# Designing a minibinder against TerB

Our target is the tellurite resistance protein TerB from Flavobacteriaceae, or possibly one domain of it. The site is mostly helical, with hydrophobic side chains bordered by acidic ones and by loops.

Target sequence: MNKSSKDWTKHELKIYLLLLCAQADSVQTQDELALIKRKTNSDTFAVIHQEFNMDDEDTSIEKIEKSIAKLDFSQMELAELKKEIHELFQMDKKFSAAERYLDKILDNIVY

Starting binder: QSKKEIIEELKKEGPNPRSILLYFRLRDDEERKKLEEILKNSKNPKARELYEALKLLESGSRAARRRFFVLMLIHHKEQKEKKKKQ

Backbone model:
């Protein structure tokens, strides 16, 4: 039994989803991990990072979907999550210029 | 909502959060490519924009695709929370 069904706090969910958004690129991943580490304490980072490393992508996606649906977010908290993910786009030099285009598409599709 | 209903809604009204979720949850490359053809050939410009976005994400890093997916989940949650009340 993995830790996927445990009740994450909003903070733990944030760290986990940022790890999913950061992993895959070799060099840029180190800078992105440093950014994520600055957002939390070392104990929380270590626990969540270990859980993330043991999960495959399908498991990670399912955990994030369920946690976002379950937790009670304010609009301000959701806007902050979006800003933090956009910071990772900025660090990805290849796609930083495309982020506003991609976000615009999502806004158009939602309405 | 069933996969069939999502695809019919996509064809008639264009893409929505459910159609994007369907795209990312499809495991079969053939089914994913069929959905891409629907988007590419749609008369709805939002569907063609989504196709171009997905094409751009395919040429990029896996992380960029994951970021787009997570942003979509957050946009969807924002919409649901607004409809609930405040």
């Amino acid at each position: 039994m993995n830790k996927s069904s445990k009740d994450w706090t909003k903070h733990e969910l944030k760290i986990y989803l940022l790890l999913l958004c950061a992993q895959a690129d070799s060099v840029q991943t180190q800078d992105e991990l440093a950014l994520i580490k600055r957002k939390t304490n070392s104990d929380t980072f270590a626990v969540i990072h270990q859980e993330f490393n043991m999960d495959d992508e399908d498991t990670s996606i399912e955990k994030i979907e369920k946690s976002i649906a379950k937790l009670d977010f304010s609009q301000m908290e959701l806007a902050e999550l979006k800003k933090e993910i956009h910071e990772l786009f900025q660090m990805d030099k290849k796609f930083s210029a495309a982020e506003r285009y991609l976000d615009k598409i999502l806004d158009n599709i939602v309405y | 909502q069933s996969k069939k209903e999502i695809i019919e809604e996509l064809k008639k009204e264009g893409p929505n959060p459910r159609s994007i979720l369907l795209y990312f949850r499809l495991r079969d490359d053939e089914e994913r490519k069929k959905l891409e053809e629907i988007l590419k050939n749609s008369k709805n410009p939002k569907a063609r924009e989504l196709y171009e976005a997905l094409k751009l994400l395919e040429s990029g890093s896996r992380a960029a695709r994951r970021r787009f997916f997570v942003l979509m989940l957050i946009h969807h949650k924002e919409q649901k929370e607004k409809k609930k009340k405040q």

This 86-residue minibinder lays its fifth helix across the site, with its second and fourth helices alongside. Every structure and binding outcome here is computed rather than measured. Each variant mutates the binder and is compared with the reference, the best design so far.

## The fifth helix and its surroundings

We begin with glutamate 49 to asparagine, phenylalanine 69 to histidine and leucine 73 to asparagine. The modelled interaction stays about the same. In the fifth helix, His69 still rests on the target's Ile61 and adds a hydrogen bond to its Glu65. Meanwhile Asn73 loses the target's Ile68, and Asn49 only grazes its Ile105. Gains and losses may cancel.

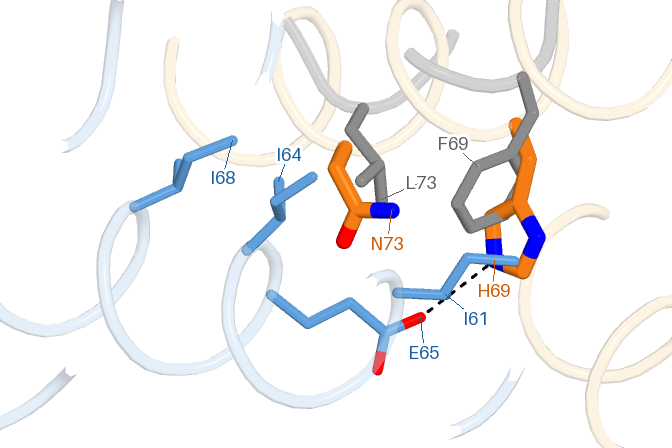
Leucine 73 to asparagine and phenylalanine 69 to histidine near the target's Ile61, Glu65 and Ile68, with old side chains gray, new ones orange and target residues blue. The close-ups each come from a single predicted structure, whose polar contacts are dashed; the text goes by what most predictions agree on, which may be fewer bonds.

With alanine 53 to glutamate, serine 61 to leucine and lysine 77 to valine, the modelled interaction gets much weaker, and no reliable placement emerges. Ala53 lay against the target's Ile105, an awkward neighbor for a charge. Ser61 hydrogen-bonded to the target's Asp92, and Lys77 to the backbone of its Ile68, Ala69 and Leu71. Leucine and valine side chains cannot do that, though any of these mutations could be responsible.

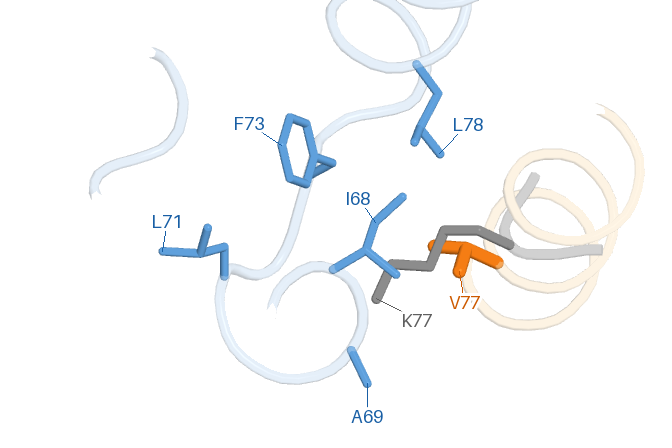
Lysine 77 to valine beside the target's Ile68, Ala69, Leu71 and Leu78.

Lysine 3 to leucine, lysine 11 to glutamate and aspartate 29 to glycine leave the modelled interaction essentially unchanged. These positions, in the first and third helices, have no lasting contact with the target before or after.

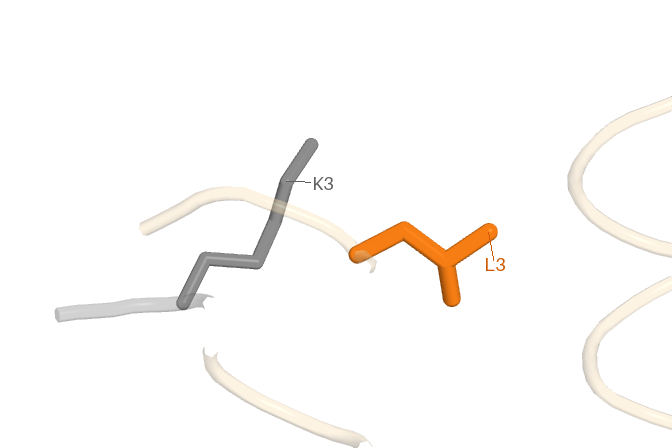
Lysine 3 to leucine, with the old binder laid onto the new pose and no target residue close enough to draw.

Now take arginine 67 to glutamine, lysine 77 to isoleucine and glutamate 81 to aspartate. The modelled interaction weakens sharply, leaving no trustworthy pose. Arg67 formed salt bridges with the target's Glu32 and Asp92, bonded to its Cys21 backbone and lay against its Phe89. Shorter, neutral glutamine probably cannot do all this, but Lys77 is gone too. Position 81, previously near the target's Asp72, remains acidic.

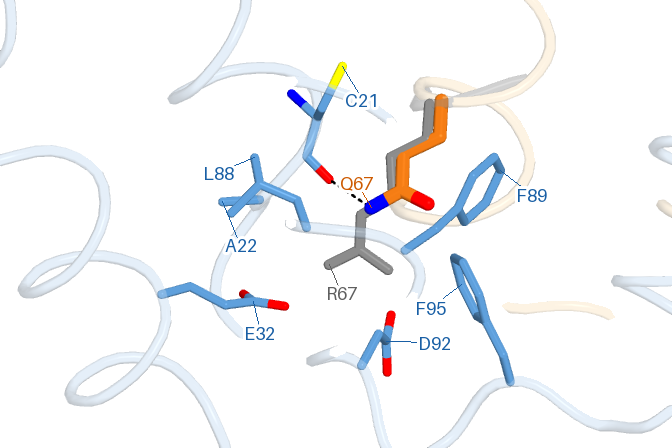
Arginine 67 to glutamine among the target's Cys21, Glu32, Phe89 and Asp92.

Arginine 62 to lysine, alanine 63 to glycine and histidine 75 to alanine make little difference to the modelled interaction. Position 62 gives up its salt bridge to the target's Glu57, while 63 stays marginal. Ala75 loses the hydrogen bond to the target's Asp107 but touches its Val110 and Tyr111. The lost bonds appear dispensable here.

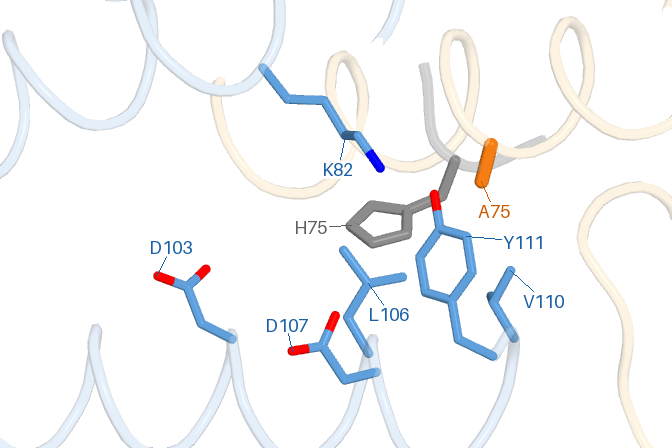
Histidine 75 to alanine near the target's Leu106, Asp107, Val110 and Tyr111.

## The flanking helices and loops

The modelled interaction gets weaker with isoleucine 20 to phenylalanine, arginine 27 to aspartate and alanine 53 to tyrosine. Reversing the loop charge at 27 removes a salt bridge to the target's Asp58, and Phe20 makes no steady contact. Tyr53 still meets the target's Ile105, but its bulk may nudge the binder, since Arg67 loses its bonds to the target's Cys21 and Glu32.

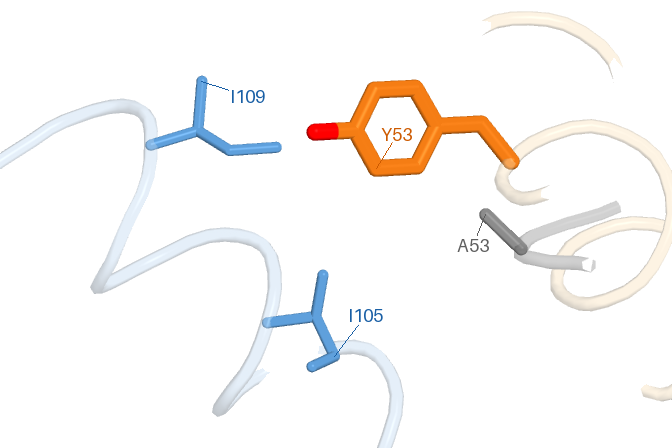
Alanine 53 to tyrosine by the target's Ile105 and Ile109, with the old binder laid onto the new pose.

Next come glycine 60 to methionine, alanine 64 to histidine and histidine 76 to arginine. The modelled interaction gets stronger, and this variant becomes the reference. Met60 reaches from a loop onto the target's Leu102, where glycine offered no side chain. His64 keeps alanine's contact with the target's Phe95, adds its Lys94 and hydrogen-bonds to its Asp92. Arg76, replacing a residue with no steady partner, pairs with the target's Glu65 and lies against its Tyr111.

Elsewhere, the binder's Pro15 forms a backbone hydrogen bond with the target's Val110, and Pro17 settles on the target's Ile109 and Tyr111. We cannot divide the credit among the mutations.

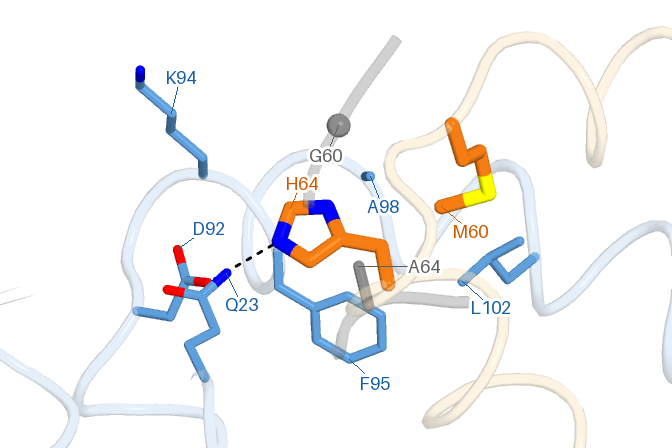
Alanine 64 to histidine and glycine 60 to methionine near the target's Asp92, Lys94, Phe95 and Leu102.

## Along the central helix

Methionine 60 to isoleucine, arginine 67 to valine and isoleucine 74 to tyrosine make the modelled interaction far weaker, with no dependable pose. Valine cannot supply Arg67's salt bridges. Tyrosine may also crowd the target's Leu81 and Lys82, where Ile74 sat, and isoleucine may not reach its Leu102 as Met60 did.

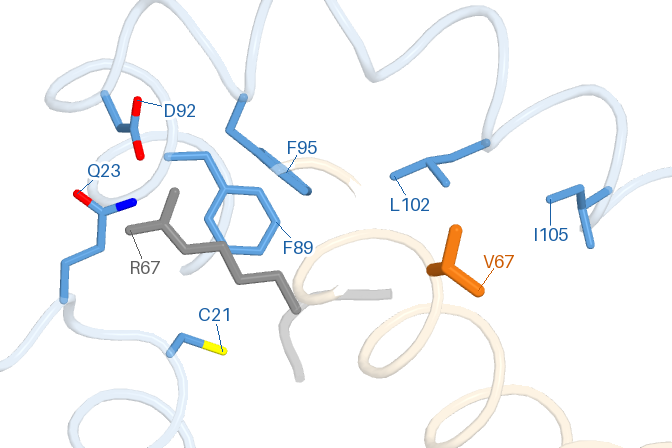
Arginine 67 to valine near the target's Cys21, Phe89, Asp92 and Phe95, with the variant laid onto the earlier design's pose.

For alanine 53 to glycine, alanine 63 to methionine and glutamate 78 to serine, the modelled interaction is much weaker. Met63 gains packing on the target's Cys21, Ala22 and Gln23. However, Gly53 hardly reaches the target's Ile105, and glycine tends to loosen helices. Ser78 bonds to the target's Gln75 but loses the packing on its Leu78 and the salt bridge to its Lys82.

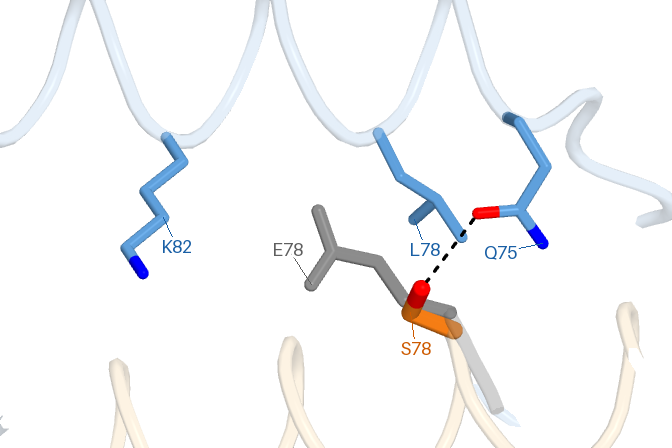
Glutamate 78 to serine beside the target's Gln75, Leu78 and Lys82.

Alanine 63 to proline, lysine 77 to tyrosine and glutamate 78 to isoleucine weaken the modelled interaction. Tyr77 and Ile78 both touch the target's Leu78, but lysine's bonds to the target backbone and glutamate's salt bridge disappear. Pro63 packs against the target's Gln23 and Ala24. The binder's Pro15 and Pro17 lose their hold, so the cost may partly lie far from the mutations.

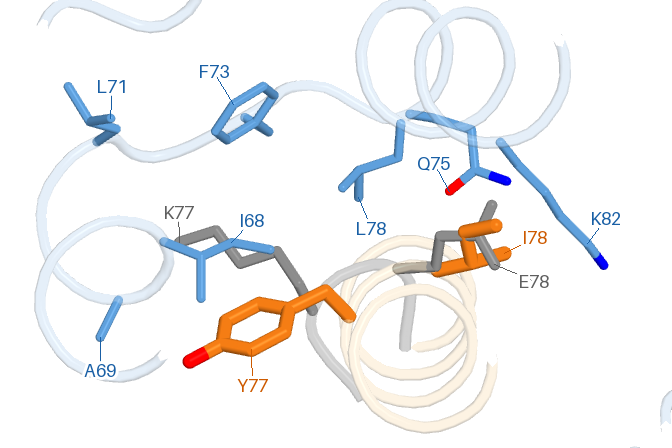
Lysine 77 to tyrosine and glutamate 78 to isoleucine near the target's Ile68, Gln75, Leu78 and Lys82.

When we combine histidine 64 to glutamine, arginine 66 to tyrosine and lysine 77 to methionine, the modelled interaction gets weaker and the binder shifts. Gln64 preserves the bond to the target's Asp92. Tyr66 hydrogen-bonds to the target's Glu57, but lacks arginine's salt bridge and its bond to the target's Leu20 backbone. Met77 keeps lysine's packing without its hydrogen bonds. Similar shapes may not compensate for missing charges.

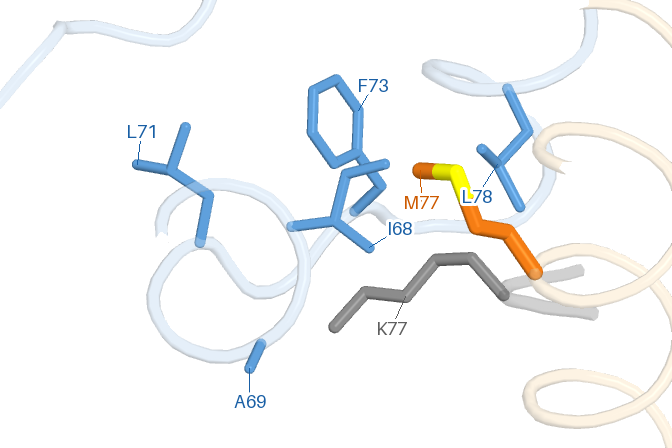
Lysine 77 to methionine beside the target's Ile68, Phe73 and Leu78.

Histidine 64 to tyrosine, leucine 73 to asparagine and lysine 82 to threonine bring a large drop in the modelled interaction. Tyr64 leaves the target's Asp92, Lys94 and Phe95, and Asn73 only brushes its Glu65, although Thr82 gains a bond to its Gln75. Asn73 was tolerated earlier in different company, which points tentatively toward position 64.

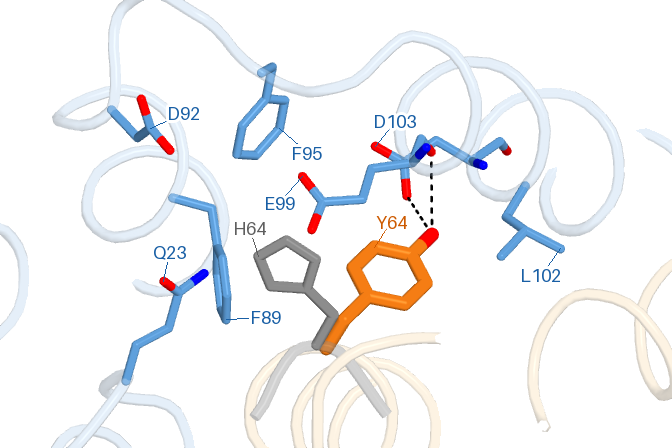
Histidine 64 to tyrosine near the target's Phe89, Asp92, Phe95 and Glu99.

With leucine 21 to methionine, arginine 66 to glutamine and phenylalanine 68 to tyrosine, the modelled interaction weakens and the pose moves. Met21 loses an already faint contact. Gln66 reduces the salt bridge with the target's Glu57 to a hydrogen bond. Phe68 sat on the target's Leu102, Ile105 and Leu106; tyrosine bonds to its Asp103 but leaves its Ile105. That hydroxyl may pull the ring out of place.

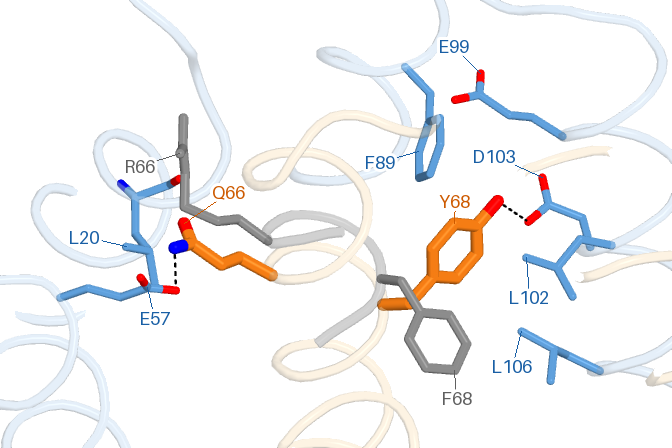
Phenylalanine 68 to tyrosine and arginine 66 to glutamine, with the target's Leu20, Glu57, Leu102, Asp103 and Leu106.

## The target's C-terminus and acidic rim

Proline 17 to leucine, histidine 64 to tyrosine and arginine 76 to lysine give a weaker modelled interaction. Leu17 loses proline's seat on the target's Ile109 and Tyr111, and Lys76 scarcely meets its Glu65. Tyr64 lies against the target's Phe89 and Glu99 but again misses its Asp92, suggesting that this ring is too large for histidine's niche.

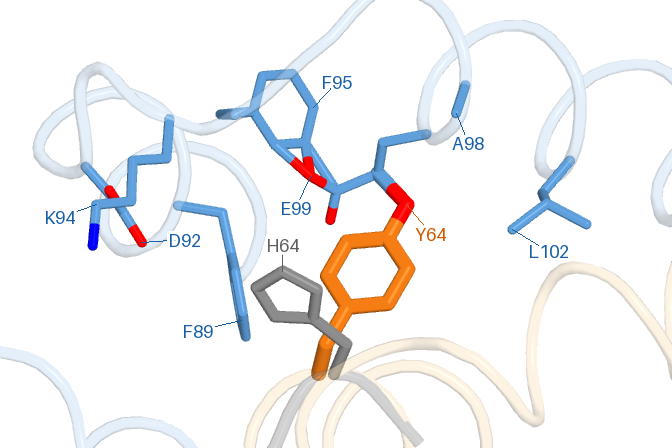
Histidine 64 to tyrosine among the target's Phe89, Asp92, Lys94, Phe95 and Glu99.

After glutamine 1 to glutamate, arginine 76 to asparagine and lysine 77 to histidine, the modelled interaction holds about level. Position 1 stays clear of the target. Asn76 keeps the target's Tyr111 without the salt bridge, and His77 packs on its Ile68 and Leu78 without the backbone bonds. Those polar contacts therefore seem optional here, and their loss alone is unlikely to explain earlier declines.

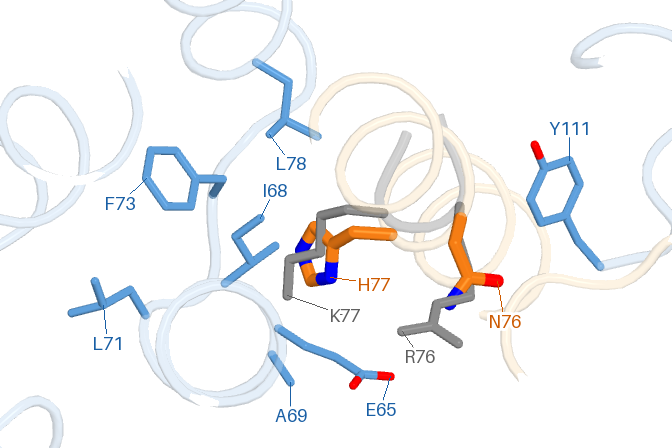
Lysine 77 to histidine and arginine 76 to asparagine near the target's Glu65, Ile68, Leu78 and Tyr111.

The modelled interaction weakens with arginine 66 to serine, phenylalanine 69 to tyrosine and glutamate 78 to valine. Ser66 hydrogen-bonds to the target's Glu57, and Tyr69 adds a bond to its Glu65. Yet the salt bridges from 66 to the target's Glu57 and from 78 to its Lys82 both vanish, and neutral bonds may be poor substitutes.

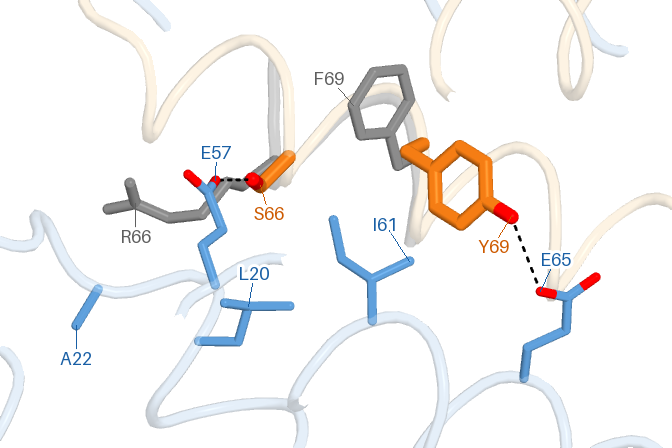
Arginine 66 to serine and phenylalanine 69 to tyrosine beside the target's Leu20, Glu57, Ile61 and Glu65.

## The hydrophobic flanks and the far end of the helix

Alanine 53 to isoleucine, leucine 56 to isoleucine and leucine 73 to isoleucine strengthen the modelled interaction, and we carry them forward as the reference. Their target partners are unchanged: Ile105 for position 53, Tyr101 and Ile105 for 56, and Glu65 for 73. The binder's Ile20 and Phe68 now also reach the target's Ile109. A snugger hydrophobic fit is plausible, though the contacts do not single out a cause.

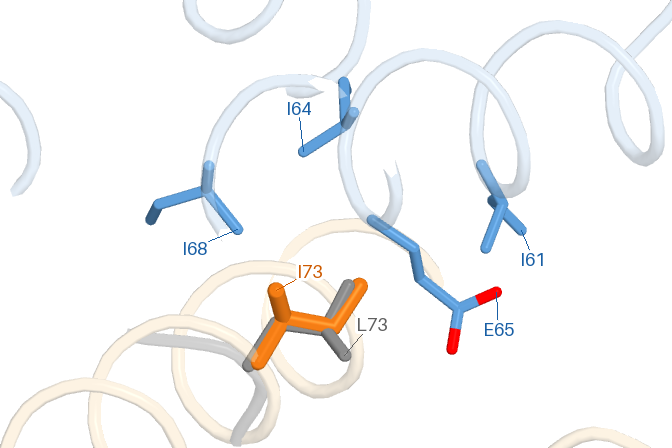
Leucine 73 to isoleucine near the target's Ile61, Ile64, Glu65 and Ile68.

Aspartate 28 to lysine, phenylalanine 69 to tyrosine and glutamate 81 to leucine make the modelled interaction weaker. Lys28 stays away from the target, and Tyr69 keeps the target's Ile61. Leu81 removes a like charge near the target's Asp72 and packs on its Ser74 and Gln75. These local changes do not explain the result, but the binder's Pro15, Pro17 and Ile20 lose contacts with the target's tail.

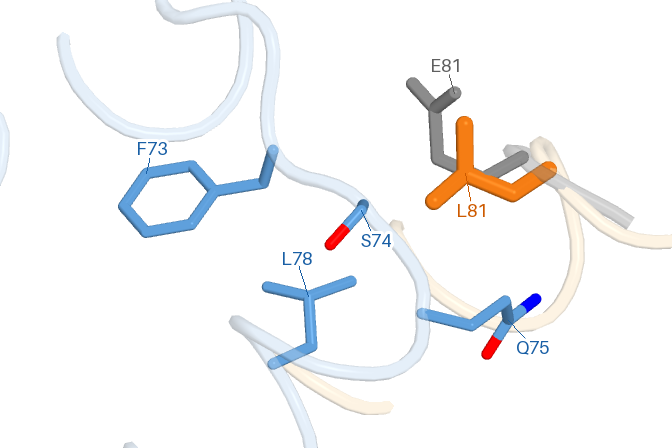
Glutamate 81 to leucine by the target's Phe73, Ser74, Gln75 and Leu78.

## What TerB asks of a binder

The best design adds Ile53, Ile56, Met60, His64, Ile73 and Arg76 to the starting binder. Its modelled interaction is much stronger than the start's, with a confidently predicted interface.

Final binder: QSKKEIIEELKKEGPNPRSILLYFRLRDDEERKKLEEILKNSKNPKARELYEILKILESMSRAHRRRFFVLMIIHRKEQKEKKKKQ

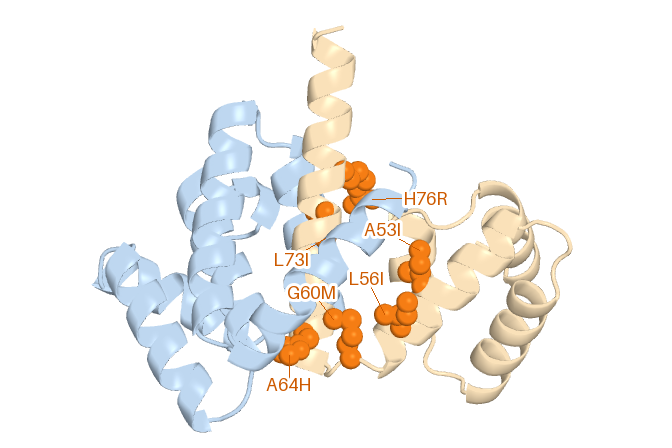
The final complex, with the target pale blue, the binder pale orange and side chains that differ from the start as orange spheres.

Because mutations came in groups, these lessons are inferences. The predictions favor a central helix with well-placed charges: Arg66 facing the target's Glu57, Arg67 between its Glu32 and Asp92, and Glu78 against its Lys82. Every variant replacing one of these has a weaker modelled interaction. Histidine suits position 64, beside the target's Asp92 and Phe95. Position 77 accepts lysine or histidine, both polar and able to pack on the target's Ile68 and Leu78.

The predictions also favor hydrophobic cover over the target's Tyr101, Leu102, Ile105, Leu106 and Ile109, supplied by the binder's Ile53, Ile56, Met60 and Phe68. Its Pro15 and Pro17 hold the target's tail, and losing Pro15's backbone bond repeatedly accompanies weaker predicted binding.

They disfavor glycine, glutamate or tyrosine at binder position 53, tyrosine at 64 or 69, and hydrophobic replacements at 77. An added local contact seems worth little if the binder loses its hold elsewhere.